Side-chain requirements for a nanobody against a DUF371 protein

The site on this target, a DUF371 domain-containing protein from Thermofilaceae, poses a mixed chemical problem. A helix rich in leucine and isoleucine lies beside the N-terminal strand, and lysines sit among the nonpolar side chains. A binder has to cover greasy surface while accommodating charged groups that are costly to remove from water. All structures and changes in binding described here are computed, and none is measured.

Target sequence: MQSIVAVEKLKAFGHPNVKAFHATTLEITRDNDLTPRGDCILAVSATKAAFDLSNDLKDSLRRGDWLVMILAIPGTNLYDYVIARGSCNLTFTDRRSLVVRKSDYIDGRTIAVKSTKAAKDIKREIISMLRNPYVQLDVILITMSSQIELNDSIIRLLLAKFL

Starting binder, a 124-residue nanobody: EVQLVESGGGLVRAGGSLRLSCAASLRGITDGSYEMGWFRQDPGKEREFVAAILWLLNYRSYPDSVKGRFTISKDNARNAVYLQMNNLKPEDTAVYYCAVDLSVSPDYSLFQYWGQGTQVTVSS

Predicted structure:
Amino acid sequence: MQSIVAVEKLKAFGHPNVKAFHATTLEITRDNDLTPRGDCILAVSATKAAFDLSNDLKDSLRRGDWLVMILAIPGTNLYDYVIARGSCNLTFTDRRSLVVRKSDYIDGRTIAVKSTKAAKDIKREIISMLRNPYVQLDVILITMSSQIELNDSIIRLLLAKFL
Amino acid sequence: EVQLVESGGGLVRAGGSLRLSCAASLRGITDGSYEMGWFRQDPGKEREFVAAILWLLNYRSYPDSVKGRFTISKDNARNAVYLQMNNLKPEDTAVYYCAVDLSVSPDYSLFQYWGQGTQVTVSS
């Protein structure tokens, strides 16, 4: 039986107003505009929001599978990752954004809950680069039917395979 | 240091099934950070990807041409990979190769180690 259930890739871009100080939520948005206050948004002009995710990924997350979200800057060695859980209550109805939360609160943007990291926990080196609107963020969403202990070696393997 | 031995090829009628096996010797590689796969080739044509498994994570990949008909599986204890081929069609006729990629990449043309191949012939 396959530990990885679904894999999905999306791209987003930096913005001068990215601050990523939010303590409980992280967000990636299709919007190309971002206000200057510190918030949950890591990147803008994303190619996908919650609504746009594949049916395989949505179905996996609705079964409560684990989510691994990998964040990487192309052309660099900079990456970070987030572990979270799906939920049978996920709706994937929002067309503008996707959100991962430390809490178990769900709205139409929420793709996973009980996250290990929110916006403030993402490596500051990545956030600093994402203040440049020409910097691309690659995002890999991987669902897993069982929790595998993740370390940097496994994440680099996933990056090598899927990016 | 990598040795691959395929078996299970043969002649079968359309609609039939075959199971290919590949025993691998992967000396010095203990962490599962590799991908094993099956490829096929007719004479004078380019080698075609058929199936792969990312070993440690059990991630299986197939092209649309075989999806739903072919299944790759593994046996950790024997360090072996299998290809179950169902509902075989004449166009599945080819030499089938077991292969290993120690570098793991999205590019199936970069697989490094290859078996000698086993012939599969599907008659009408």

Numbering is sequential along each chain and follows no antibody scheme. In the starting model, the binder's CDR2 supplies much of the nonpolar contact: Leu54 rests on target Leu157 and Lys161, Leu57 on target Ile4, Ile154 and Leu158, and Tyr59 on target Ile4, Val7 and Phe162. Target Lys161 also forms a salt bridge with Glu35 of CDR1 and, in CDR3, touches Val104 and Pro106 and hydrogen-bonds to Tyr108. Every mutation is in the binder, and each mutant is made from and compared with the best design so far, called the template.

In the L54I mutant, predicted recognition of the target is unchanged. Isoleucine keeps the contacts of leucine with target Leu157 and Lys161. Nearby, binder Leu56 and Leu57 reach target Leu157, Tyr59 trades target Val7 for Gln2, and Glu35 loses its packing against target Lys161. Either isomer appears to suit this spot, and the template is retained.

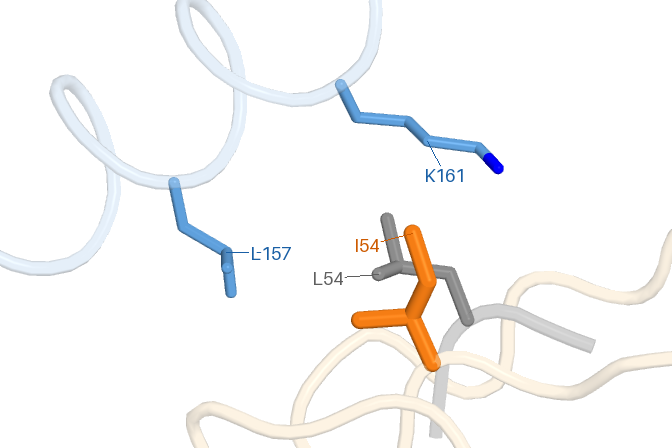
L54I beside target Leu157 and Lys161, with the old side chain gray, the new one orange and target residues blue. In every panel, a dashed line is a polar contact in that particular model; some don't hold up in repeat predictions, and the text doesn't count them.

The L57V mutant, set against the template, is predicted to be an equivalent binder. The shorter valine still meets target Ile4 and Leu158 but no longer reaches Ile154. Binder Leu56 picks up target Leu157, while Glu35 and Pro106 lose packing against target Lys161. A smaller branched side chain seems sufficient, but the mutation is not kept.

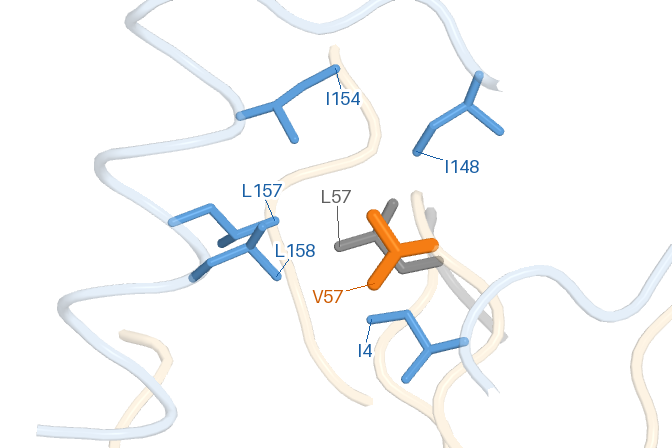
L57V with target Ile4, Ile148, Ile154, Leu157 and Leu158.

With L57S/N58G swapped in, the binder is predicted to be far weaker. No reliable complex is obtained, so new contacts cannot be described. Serine puts a small polar group where leucine covered nonpolar target residues, and glycine adds flexibility where asparagine only grazed target Met1, Gln2 and Ser3. Lost nonpolar cover is a plausible cause, although the two mutations are not separated.

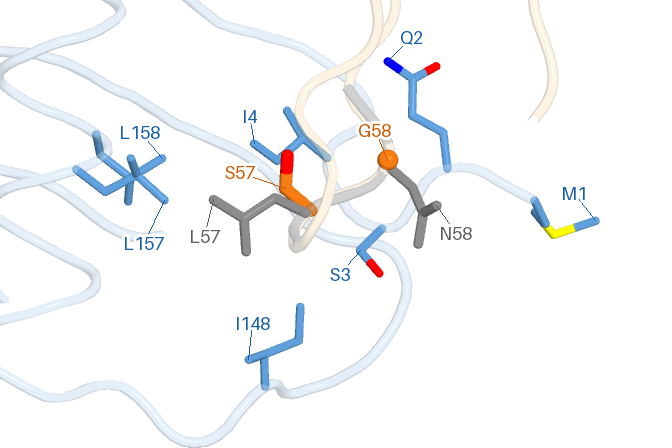
L57S/N58G overlaid on the template's pose, near target Met1 to Ile4, Ile148, Leu157 and Leu158.

L57A/Y108R is expected to weaken binding greatly, and its placement on the target is uncertain. Alanine is probably too short to span target Ile4, Ile154 and Leu158. Arginine replaces a hydrogen-bond partner of target Lys161 with a group of like charge. Either could account for the loss.

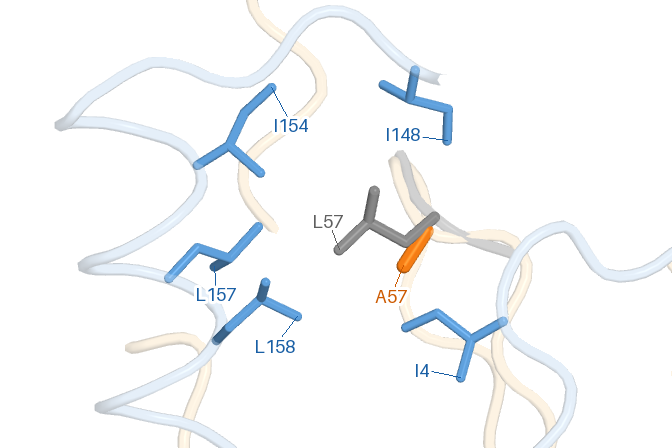
The L57A mutation overlaid on the template's pose, among target Ile4, Ile148, Ile154, Leu157 and Leu158.

Comparison of Y59S/Y108E with the template gives much poorer predicted binding, again without a trustworthy complex. Serine removes the ring that lay against target Ile4, Val7 and Phe162. Glutamate could in principle pair with target Lys161, but any such benefit fails to rescue a mutant lacking both tyrosines.

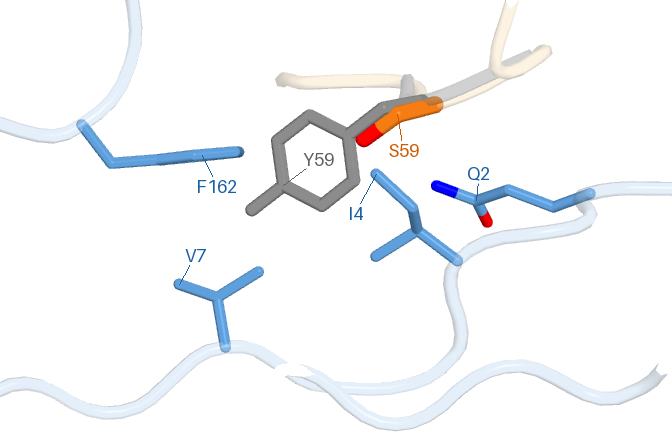
The Y59S mutation overlaid on the template's pose, near target Gln2, Ile4, Val7 and Phe162.

In the S33I/L56V mutant, predicted recognition is poorer. Ser33 in CDR1 had no persistent contact, whereas isoleucine leans on target Leu157, and Val56 sits against target Ile154, which Leu56 only brushed. Binder Leu57 also gains target Leu157, and Pro106 loses target Lys161. These mostly added contacts do not explain the decline, and the starting design remains the template.

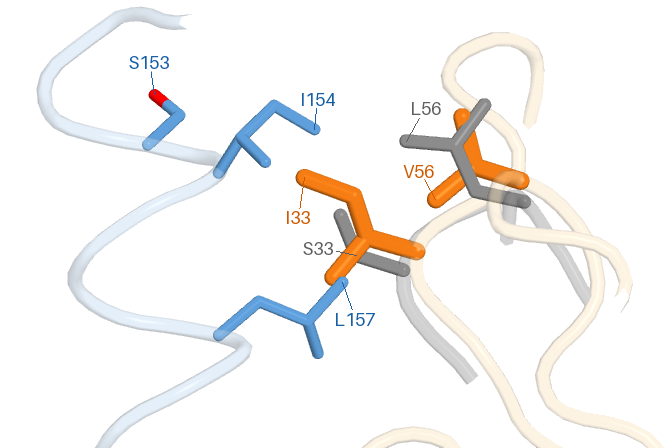
S33I/L56V with target Ser153, Ile154 and Leu157.

The N58S/R60I mutant is computed to bind about as well as the template. Serine, like asparagine, only skims the target's N-terminus, and neither arginine nor isoleucine at binder position 60 holds a lasting contact. Both positions look peripheral in this design, and neither mutation is kept.

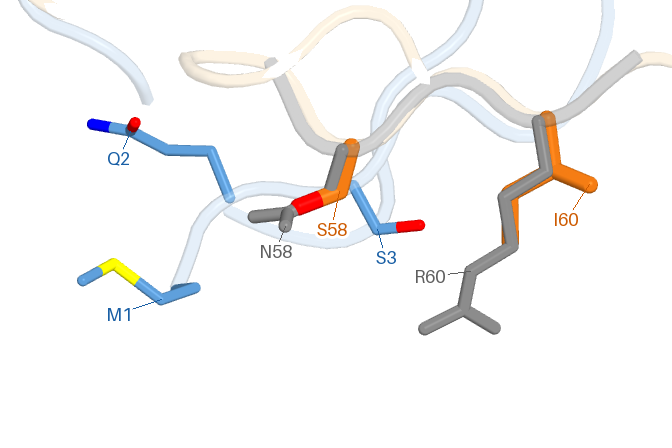
N58S/R60I near target Met1, Gln2 and Ser3.

With L57V/V104P swapped in, the binder is predicted to be stronger. Val57 keeps target Ile4 and Leu158, gives up Ile154, and forms a main-chain hydrogen bond with the backbone of Ile4. Pro104 retains target Leu157 but releases Lys161, which now has a backbone hydrogen bond with binder Ser105. Proline restricts backbone rotation and may hold CDR3 in a useful shape. Since L57V alone is neutral, the gain probably requires Pro104, by itself or together with Val57. This mutant becomes the template.

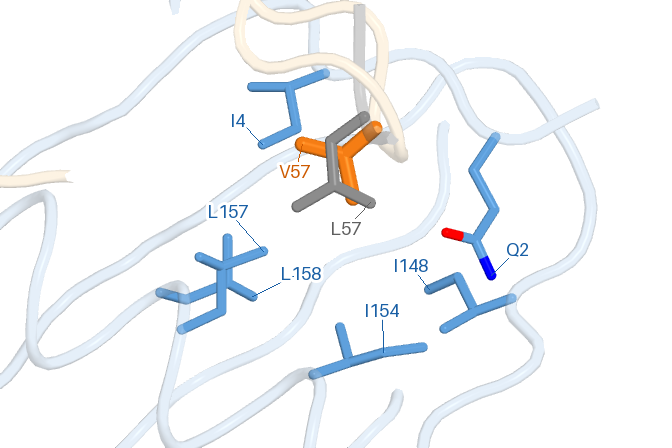
The L57V mutation with target Gln2, Ile4, Ile148, Ile154, Leu157 and Leu158.

P104W/Y108N is expected to weaken binding severely and yields no dependable binding geometry. Tryptophan brings a bulky ring to the place where compact proline met target Leu157, and asparagine may be too short to reproduce the tyrosine's hydrogen bond to target Lys161. Their separate effects are unknown.

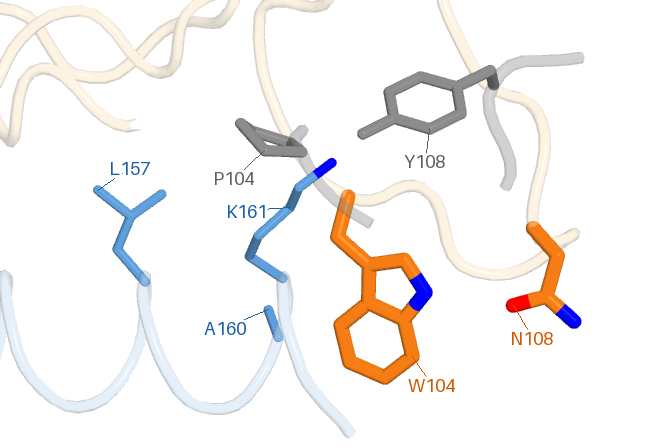
P104W/Y108N overlaid on the template's pose, near target Leu157, Ala160 and Lys161.

Comparison of S105Q with the template shows essentially no predicted difference. Glutamine preserves the backbone hydrogen bond to target Lys161, as is reasonable for an interaction made through the main chain. Ser105 stays.

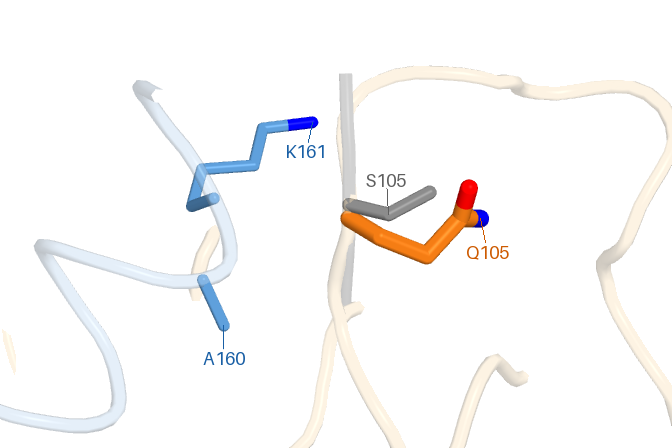
S105Q beside target Ala160 and Lys161.

In the L54G/N58S mutant, predicted recognition is far poorer, and the model cannot place the binder with confidence. Glycine removes the side chain that covered target Leu157 and Lys161 and may loosen CDR2. Asn58 had only glancing contact with the target's N-terminus, and N58S was tolerated alongside R60I in the earlier template. L54G is therefore the likelier cause, though it is not tested alone.

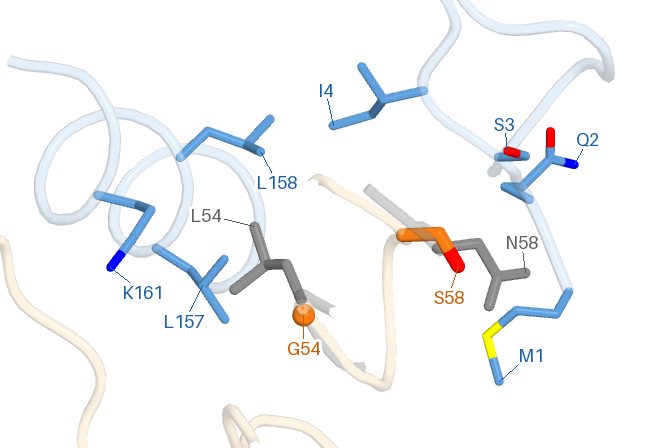
L54G/N58S with target Met1 to Ile4, Leu157, Leu158 and Lys161.

The P106E mutant, set against the template, is a stronger binder in the prediction. Proline simply rested on target Lys161. Glutamate forms a salt bridge with target Lys9, lies against Phe162, and makes a backbone-to-backbone hydrogen bond with Lys161. It offers both a negative charge and the amide hydrogen that proline lacks, and both plausibly contribute. The gain belongs to this single mutation, which joins the template.

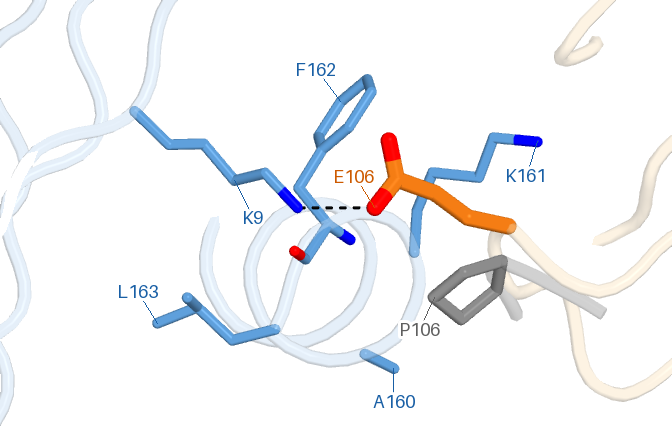
P106E with target Lys9 and Ala160 to Leu163.

With N58S/E106K swapped in, predicted binding is much weaker. Lys106 loses the glutamate's interactions and brings positive charge close to target Lys9, although it touches target Leu163 and hydrogen-bonds to its backbone. In this template Asn58 hydrogen-bonds to the backbone of target Gln2 and contacts Ser3, whereas serine hardly reaches either. Binder Leu56 also leaves target Leu157. Charge reversal is a likely cause, but N58S may no longer be harmless.

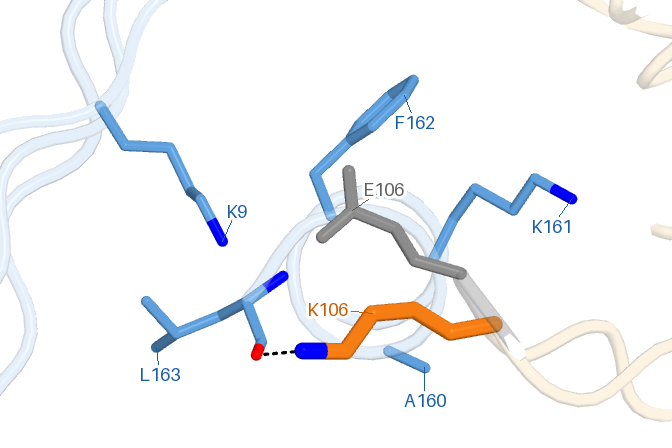
The E106K mutation with target Lys9 and Ala160 to Leu163.

L54P/E106S is expected to weaken binding sharply. Ser106 only brushes target Ala160 and Lys161, with no salt bridge to Lys9, and Pro54 keeps target Leu157 but loses Lys161. CDR2 also rearranges: Val57 loses its backbone bond to target Ile4, and Asn58 leaves target Ser3 and bonds to Gln2 through its own main chain instead. New packing of binder Glu35 on target Lys161 and Leu56 on target Ser153 does not compensate. Both mutations may contribute, and the template stands.

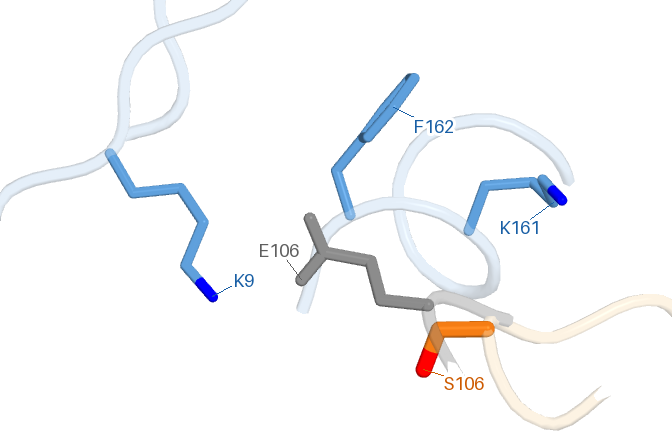
The E106S mutation with target Lys9, Lys161 and Phe162.

Comparison of S33K/L56V with the template gives better predicted binding. Where Ser33 barely reached target Leu157, lysine lies along it and hydrogen-bonds to target Ser153. Val56 contacts target Ile154 in place of Leu157, and Asn58 loses its bond to the backbone of target Gln2. Lysine's hydrocarbon stem and polar tip may suit this part of the helix better than wholly nonpolar isoleucine. However, S33I/L56V was made on a different template, so the credit cannot go to Lys33 alone. Both mutations are kept.

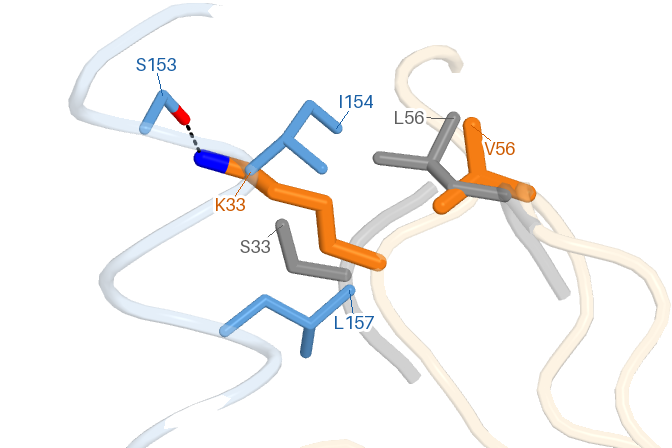
S33K/L56V with target Ser153, Ile154 and Leu157.

The best design overall carries S33K/L56V/L57V/V104P/P106E. It is predicted to bind far better than the starting nanobody, with a confidently modelled interface in which binder Asn58 hydrogen-bonds to target Ser3.

Final sequence: EVQLVESGGGLVRAGGSLRLSCAASLRGITDGKYEMGWFRQDPGKEREFVAAILWVVNYRSYPDSVKGRFTISKDNARNAVYLQMNNLKPEDTAVYYCAVDLSPSEDYSLFQYWGQGTQVTVSS

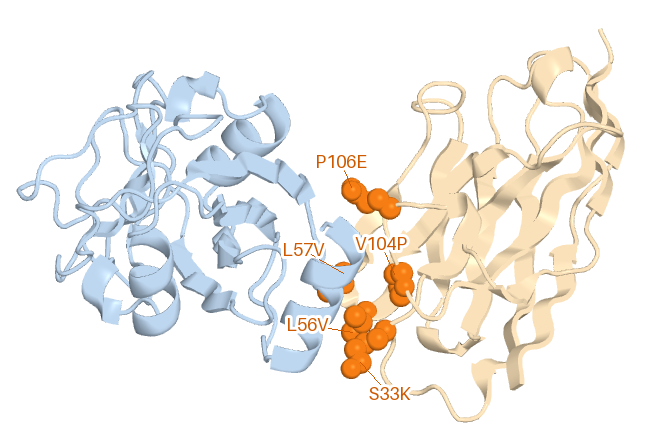
The final complex, with the target pale blue, the binder pale orange and side chains that differ from the start as orange spheres.

The predictions favor a binder that covers the target's nonpolar surface and supplies partners for its lysines. In CDR2, that means leucine or isoleucine at 54 against target Leu157 and Lys161, valine or leucine at 57 against target Ile4, and tyrosine at 59 over target Ile4, Val7 and Phe162. In CDR3, they favor glutamate at 106 facing target Lys9, and proline at 104 in combination with Val57. Binder Glu35 and Tyr108 provide polar partners for target Lys161, while Lys33 and Val56 together engage target Ser153, Ile154 and Leu157. Binder positions 60 and 105 tolerate the substitutions tried.

The changes to avoid are inferred from paired mutations and are less certain individually. They are glycine or proline at 54, very small side chains at 57 or 59, tryptophan at 104, lysine or serine at 106, and replacement of Tyr108. Added nonpolar contact is not enough by itself, and the strongest predicted design combines it with backbone hydrogen bonds and complementary charge.